Q: The target is diaminobutyrate--2-oxoglutarate aminotransferase from a Planctomycetota bacterium.

Target sequence: MRLRGACLRLPVTEPTSLIESIFWDCLGHKHYTRLEGGAAEPEYFPADTAASRPARIVYRQNFIASAFHEVAHWCIAGAQRRKQADFGYWYEGDGRDQQAQGRFLQVEVRPQAVESFFHAAWGSTFHPSLDNLHGPAGDVRAFAQAIADERQRLQRQCLPPRAAIFAQALANAPQGDSKP

Starting nanobody, numbered sequentially along the chain: QVQLVETGGGLVQTGGSLRLSCKASGRTSDIYRMGWFRQAPGKERDFVAKIVVLVGITTYADSVKGRFTISRDNASNMVYLLMNNLKPEDTAVYYCAAQRPREDENEPRGEWDYWGQGTQVTVSS

Modelled complex:
């Protein structure tokens, strides 16, 4: 028996639609930057003032983890870097050579540690991104440990300023903090 | 399973201070947020304060901002609520609560998974 579309027409507010609104409200309008999904691969486009178009942080499909990952990179990127396009934030496909792998590990620890705070603030589970990581199990374990160490360091000090603003906004978001 | 036990409730005069404690035990590695709620007689349970365990971000109900402070001892899985400048309207049963992270991105994330038994706070005039 097949359910008709009326049974499936329940309003579905994608969590990423709310996350996009939170980003705009706390950071996006000030920095002239939008967070948007739907891409096959992540991408960053700087603002085009001639076209009256904000900068765009584009994340993969409707994945929360991709949205948080790209915002984490954006929060770490300096003003000069945010004037440049970026295609996937150092991603390479499987088969990355060992030198490129080492650079991936160096540049991904801090963004993923920051990303983990977004997951904690939102209430979702952080999983280290291993899509572009190859090598022995020890490299994977060392990467996870490096992220954990960076999380502890950030707990003692502070998040990058834009990351702190976004994490606070995520933690404050209306999310049915229900009375039992 | 996680168990939460509140202590520190009692009777205090208006303007006084009290510190509530909540001890979490069991599978505490699954706790991402802890918080305090309260229920006055004849009323629904209201949010008071929450803390995001990993990052220490705190959120307060407007009625307690500036008077209450939530904090956590990272080593002991203890969460505290320091209540200063207490008022009669703060009289309630106070409940500690905890959330686990959601694995499914589409699951509701506002639900609190674990609750304590509650501790009575009475603020006398």
């Amino acid at each position: 028996m097949r359910l008709r579309g009326a049974c499936l027409r329940l309003p579905v507010t994608e969590p990423t639609s709310l996350i996009e609104s939170i980003f705009w409200d706390c950071l996006g309008h000030k920095h002239y930057t939008r967070l948007e999904g739907g891409a096959a691969e992540p991408e960053y486009f700087p603002a085009d003032t001639a076209a009256s178009r904000p900068a765009r942080i584009v994340y993969r499909q409707n994945f929360i983890a991709s949205a948080f990952h790209e915002v984490a990179h954006w929060c770490i990127a300096g003003a000069q870097r945010r004037k440049q396009a970026d295609f996937g934030y150092w991603y390479e496909g499987d088969g990355r050579d060992q030198q490129a792998q080492g650079r991936f590990l160096q540049v991904e620890v801090r963004p993923q540690a920051v990303e983990s705070f977004f997951h904690a603030a939102w209430g979702s589970t952080f999983h280290p991104s291993l899509d572009n990581l190859h090598g022995p199990a020890g490299d994977v374990r060392a990467f996870a440990q490096a992220i954990a160490d960076e999380r502890q360091r950030l707990q003692r000090q502070c998040l990058p300023p834009r990351a702190a603003i976004f994490a606070q906004a995520l933690a404050n978001a209306p999310q049915g903090d229900s009375k039992p | 399973q996680v168990q939460l036990v509140e202590t520190g409730g009692g009777l205090v005069q208006t303007g006084g201070s009290l510190r509530l404690s909540c001890k979490a035990s069991g599978r505490t590695s699954d706790i991402y947020r802890m918080g305090w709620f309260r229920q006055a007689p004849g009323k629904e349970r209201d949010f008071v304060a929450k803390i995001v365990v990993l990052v220490g971000i705190t959120t307060y109900a407007d009625s307690v901002k500036g008077r209450f402070t939530i904090s956590r001892d990272n080593a002991s899985n203890m969460v505290y609520l320091l209540m200063n400048n207490l008022k009669p309207e703060d009289t309630a049963v106070y409940y500690c609560a905890a959330q686990r992270p959601r694995e499914d991105e589409n699951e509701p994330r506002g639900e609190w998974d674990y609750w304590g038994q509650g501790t009575q706070v009475t603020v006398s005039s």

A: Every structure and every effect on binding described here is a computational prediction, not a measurement.

Q: The first trial changes the binder's CDR3, with E to Y at position 103 and G to D at 110. What happens?

A: The predicted effect is negative. In the starting design, E103 hydrogen-bonds to target T125 and H127, while G110 pairs backbone to backbone with target Q175. The variant has no reliable pose, so its contacts cannot say which mutation is responsible.

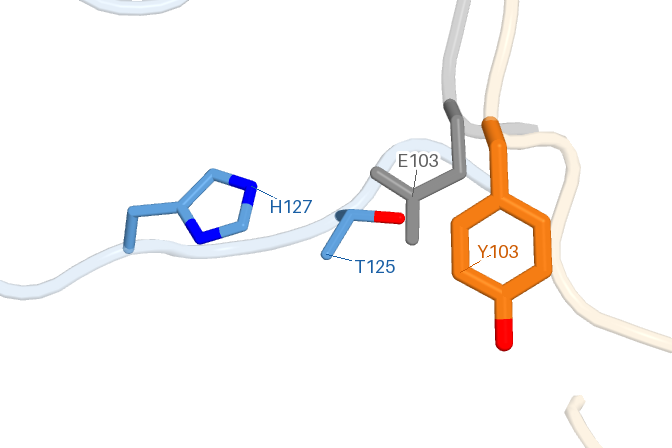
E to Y at binder position 103 beside target T125 and H127, with the old side chain gray, the new one orange and target residues blue. The close-ups each come from a single predicted structure, whose polar contacts are dashed; the discussion ignores those that don't recur across predictions.

Q: What about R to V at position 33, in CDR1, and R to H at 109, in CDR3?

A: This pair ranks lower. Both arginines hydrogen-bond to target Q175, and they also reach the target backbone, R33 at A121 and R109 at W122. The shorter replacements may be unable to span those distances, though the variant's placement is too uncertain to tell.

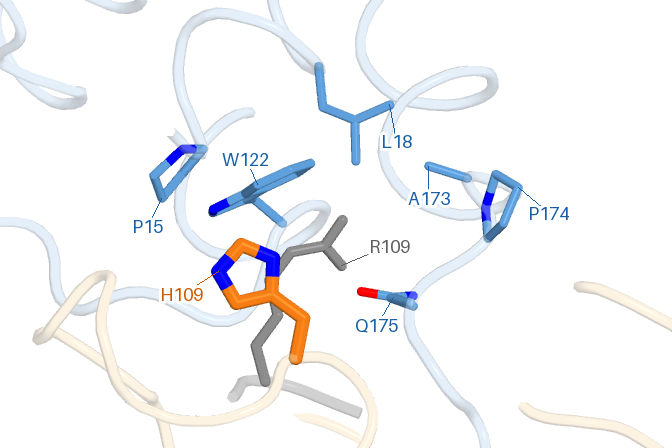
R to H at binder position 109, laid onto the earlier pose near target W122 and Q175.

Q: And T to W at position 59, in CDR2, with R to L at 109?

A: Together they are expected to hurt, and no dependable pose emerges. Tryptophan replaces the small hydroxyl side chain that bonds to target N172, and leucine cannot make R109's side-chain hydrogen bonds. Either could matter.

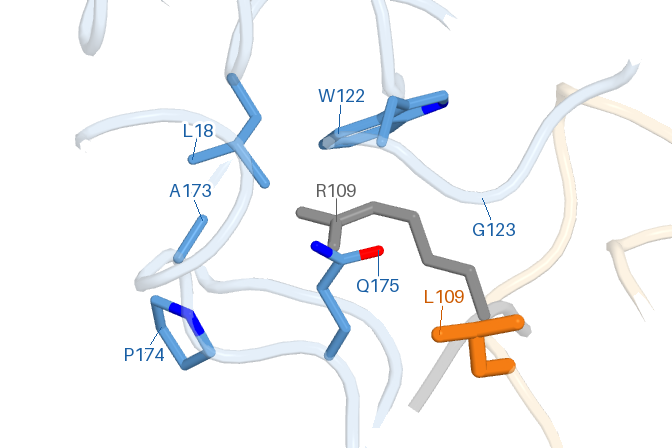
R to L at binder position 109, near target L18, W122 and Q175.

Q: How does CDR3 fare with R to M at position 102, E to P at 105 and R to L at 109?

A: It is a large predicted gain, and this becomes the current lead. M102 keeps the backbone pairing with target G123 and T125 and adds packing against W122, G123 and S124. P105 gives up glutamate's bond to the backbone of target I64, but rests against I64, H119 and S124 and makes a backbone bond to W122. L109 keeps only packing on Q175. Binder N106 also gains bonds to the backbone of target N62 and I64.

Less charged side chains may seat the loop better, though no single mutation can take the credit. Leucine at 109 is evidently tolerated here, which casts some suspicion on W59 in the previous trial.

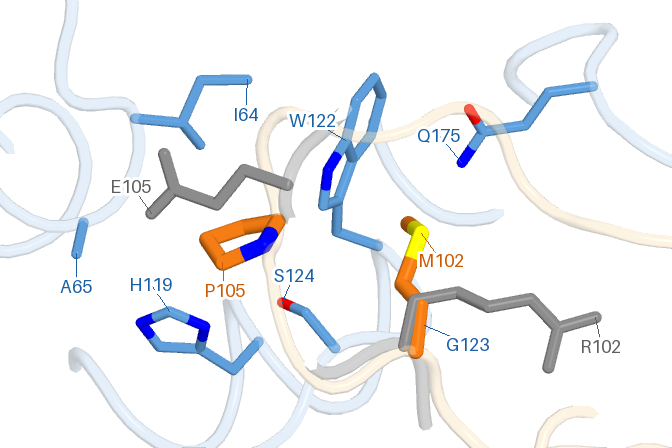
E to P at binder position 105 and R to M at 102, with target I64, H119, W122, G123 and S124.

Q: What follows from R to G at position 33 and N to Y at 106?

A: The design ranks far lower and cannot be placed with confidence. In the current lead, R33 forms a salt bridge with target D177 and bonds to the backbone of Q175. Glycine can offer neither, and tyrosine lacks the compact amide that lets N106 grip the target backbone.

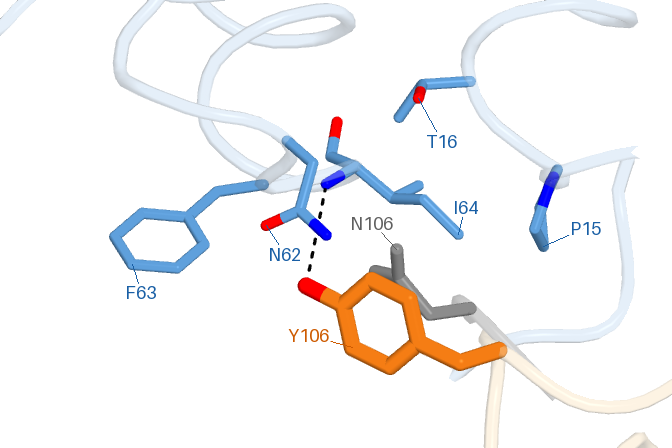
N to Y at binder position 106, near target N62, F63 and I64.

Q: Suppose the mutations are R to L at position 33 and M to L at 102?

A: The predicted effect is strongly negative. L33 makes no lasting contact with the target. L102 keeps the backbone pairing but loses methionine's packing on target W122, G123 and S124. Both a polar anchor and a nonpolar contact disappear, and either loss may contribute.

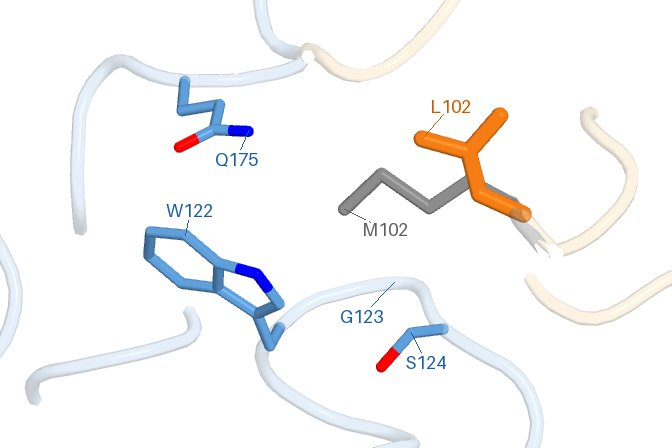
M to L at binder position 102, beside target W122, G123 and S124.

Q: What about Y to R at position 32, in CDR1, and L to M at 109?

A: The ranking is essentially unchanged, so the current lead stays. Y32 lies against target A120, W122 and G123 and bonds to the backbone of A121, whereas R32 has no stable contact. M109 touches target W122 as well as Q175. The two effects may cancel, or the tyrosine may be dispensable.

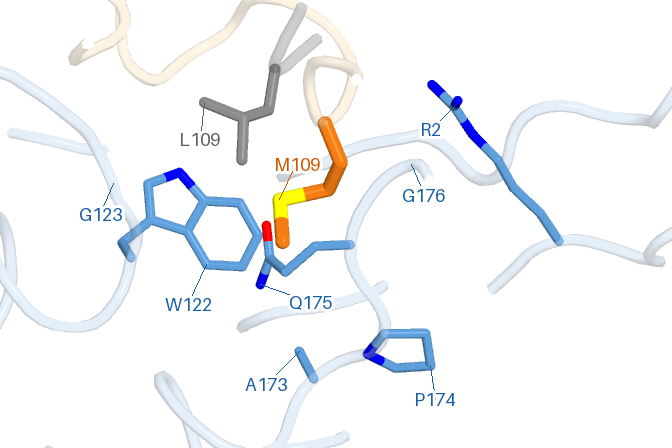
L to M at binder position 109, near target W122 and Q175.

Q: And I to W at position 57, in CDR2, with N to I at 106?

A: That brings a large predicted loss. W57 keeps isoleucine's contacts with target A167 and A171, drops Q168 and reaches F117, A121 and L159. I106 touches target F63 but loses asparagine's hydrogen bonds, and binder E103 and P105 let go of target H127 and I64. The wider nonpolar contact apparently fails to offset a disturbed CDR3.

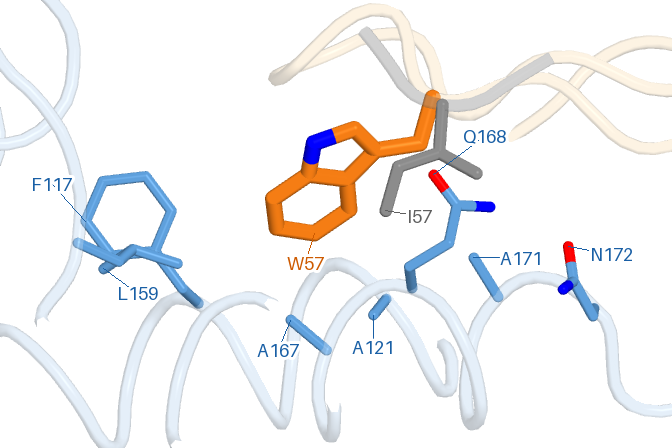
I to W at binder position 57, among target F117, A121, L159, A167 and A171.

Q: How do R to Y at position 33 and W to T at 112, in CDR3, compare?

A: They are expected to hurt badly, leaving no trustworthy pose. Tyrosine has no positive charge for target D177, and W112's hydrogen bond to the backbone of target G176 is also at stake. Weakening both holds on this one loop may be the cause.

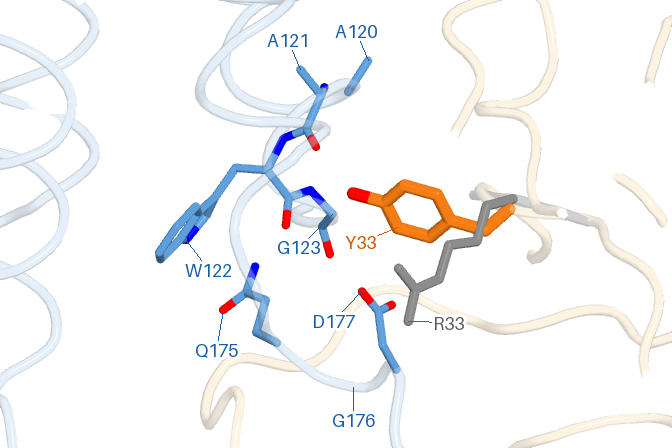
R to Y at binder position 33, laid onto the earlier pose near target Q175, G176 and D177.

Q: What comes of T to Y at both 58 and 59, in CDR2, plus N to L at 106?

A: This variant ranks much lower, and its pose is unresolved. T58 only grazes target N172, while T59 hydrogen-bonds to it. The tyrosines might crowd that spot, but leucine also removes N106's amide, so the causes cannot be separated.

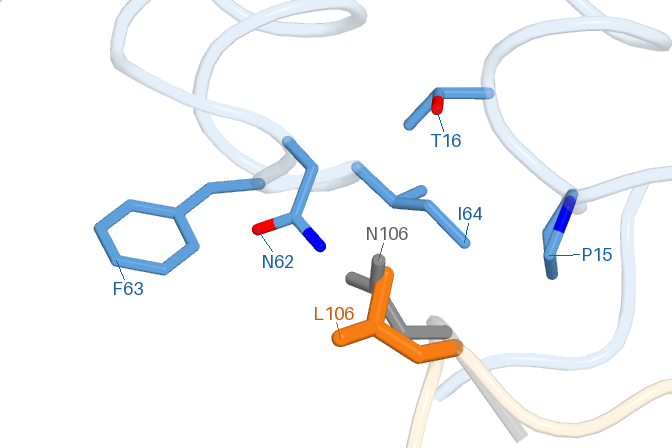
N to L at binder position 106, near target N62, F63 and I64.

Q: What about Y to L at position 32, K to E at 50, in CDR2, and P to F at 105?

A: The predicted loss is large, with no settled pose. K50 forms a salt bridge with target D177, which glutamate would probably repel. Phenylalanine may also be too bulky for proline's place beside target H119 and S124. The part played by L32 is unclear.

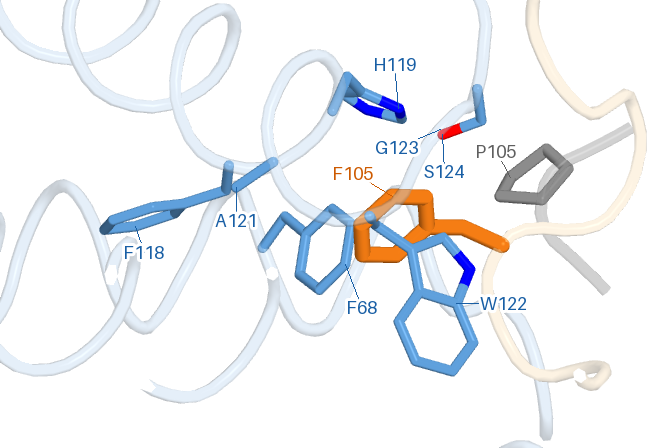
P to F at binder position 105, laid onto the earlier pose near target H119, W122 and S124.

Q: And K to S at position 50 with N to T at 106?

A: The effect is predicted to be strongly negative, and the pose is uncertain. Both replacements are polar, but serine cannot form the salt bridge to target D177, and threonine may be too short for N106's bonds to the target backbone.

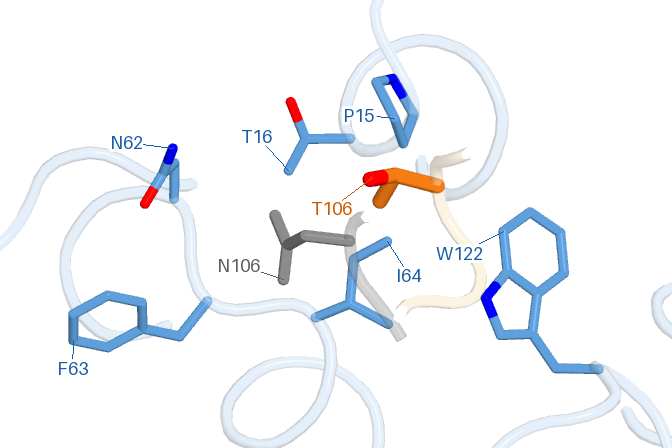
N to T at binder position 106, laid onto the earlier pose near target N62 and I64.

Q: How does N to T at position 106 do alongside L to F at 109?

A: It ranks far lower. F109 extends leucine's contact with target Q175 to L18, A173 and P174, but T106 merely brushes target P15 and I64. Binder M102, E103 and P105 lose links to target T125, H127 and I64, respectively. This suggests N106 helps hold the loop in place, although the larger F109 could also displace it.

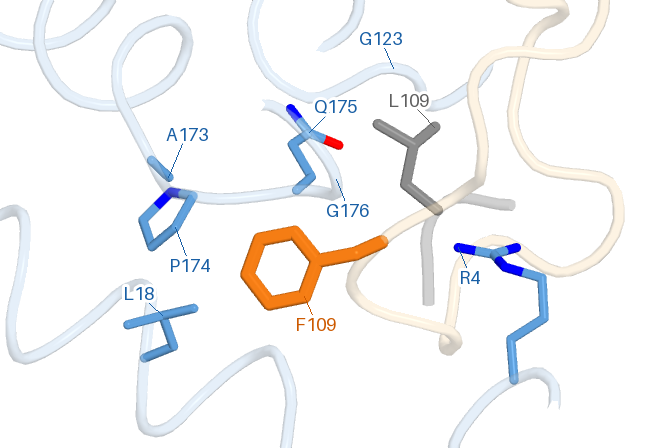
L to F at binder position 109, near target L18, A173, P174 and Q175.

Q: What about Y to A at position 32 and E to D at 111, in CDR3?

A: They are expected to help, and both enter the current lead. A32 gives up tyrosine's contacts and only skims target G123, while D111 loses glutamate's faint touch on target P180. Meanwhile, binder V52 gains packing on target A120 and A121, and binder L54 on R151. Removing the ring may let CDR2 settle closer, but the mutated residues' own contacts do not explain the gain.

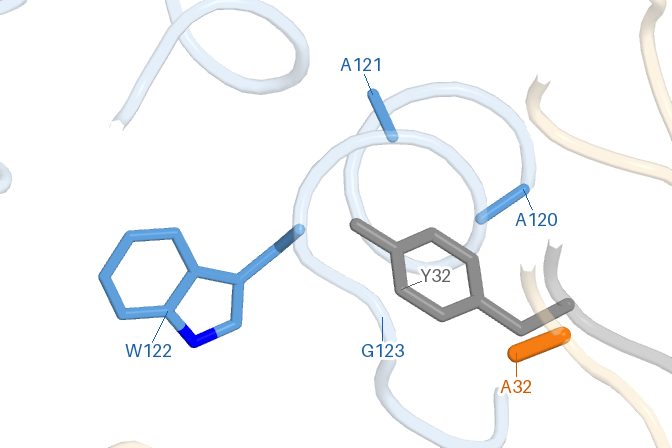
Y to A at binder position 32, beside target A120, A121, W122 and G123.

Q: And L to E at position 54, in CDR2, with P to R at 101, in CDR3?

A: The predicted effect is positive, and both are kept. E54 retains packing on target A120 and R151 and trades a backbone bond to Q155 for a salt bridge with R151. R101 lies against target S124 and T125, which proline hardly reaches. Binder R33 shifts away from target D177 to bond with Q175 and the backbone of A121 and W122. Charge pairing and closer packing are both plausible contributors.

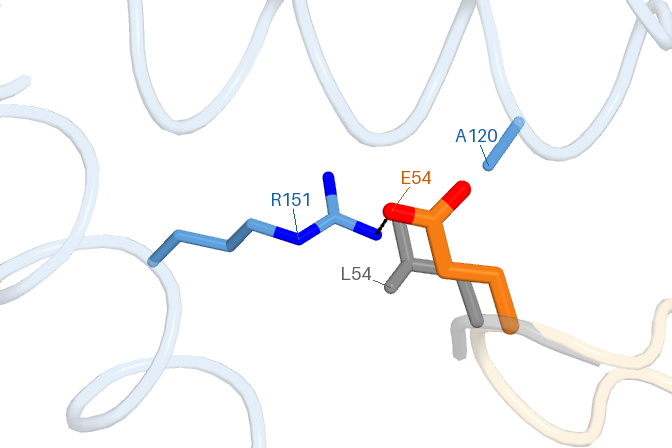
L to E at binder position 54, beside target A120 and R151.

Q: Which design ranks highest overall?

A: This one, which ranks far above the start and has a confidently predicted interface. It carries A32, E54, R101, M102, P105, L109 and D111.

Final sequence: QVQLVETGGGLVQTGGSLRLSCKASGRTSDIARMGWFRQAPGKERDFVAKIVVEVGITTYADSVKGRFTISRDNASNMVYLLMNNLKPEDTAVYYCAAQRRMEDPNEPLGDWDYWGQGTQVTVSS

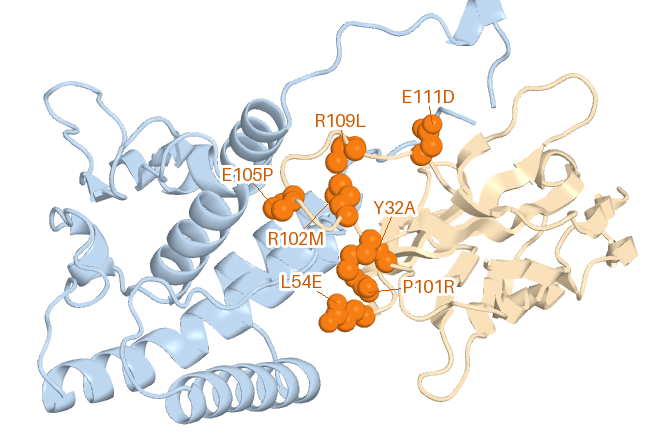
The final complex, with the target pale blue, the binder pale orange and side chains that differ from the start as orange spheres.

Q: What does this target want from a binder?

A: The predictions favor a CDR3 that pairs its backbone with target G123 and T125, with methionine at 102, proline at 105 and a moderately sized nonpolar residue at 109 packed around target W122. Polar anchors surround this patch: binder N106 for the backbone of target N62 and I64, E103 for T125 and H127, and R33 for Q175 and the backbone of A121 and W122.

In CDR2, they favor a positive charge at 50 for target D177, a negative one at 54 for R151, aliphatic residues at 52, 55 and 57 against the target's helices, and threonine at 59 for N172. Position 32 can be small.

They disfavor replacing R33, K50 or N106, and placing bulky aromatics at 57, 59 or 105. Every such variant ranks lower, even when it gains nonpolar contacts, but each carries other mutations too, so these preferences remain inferences.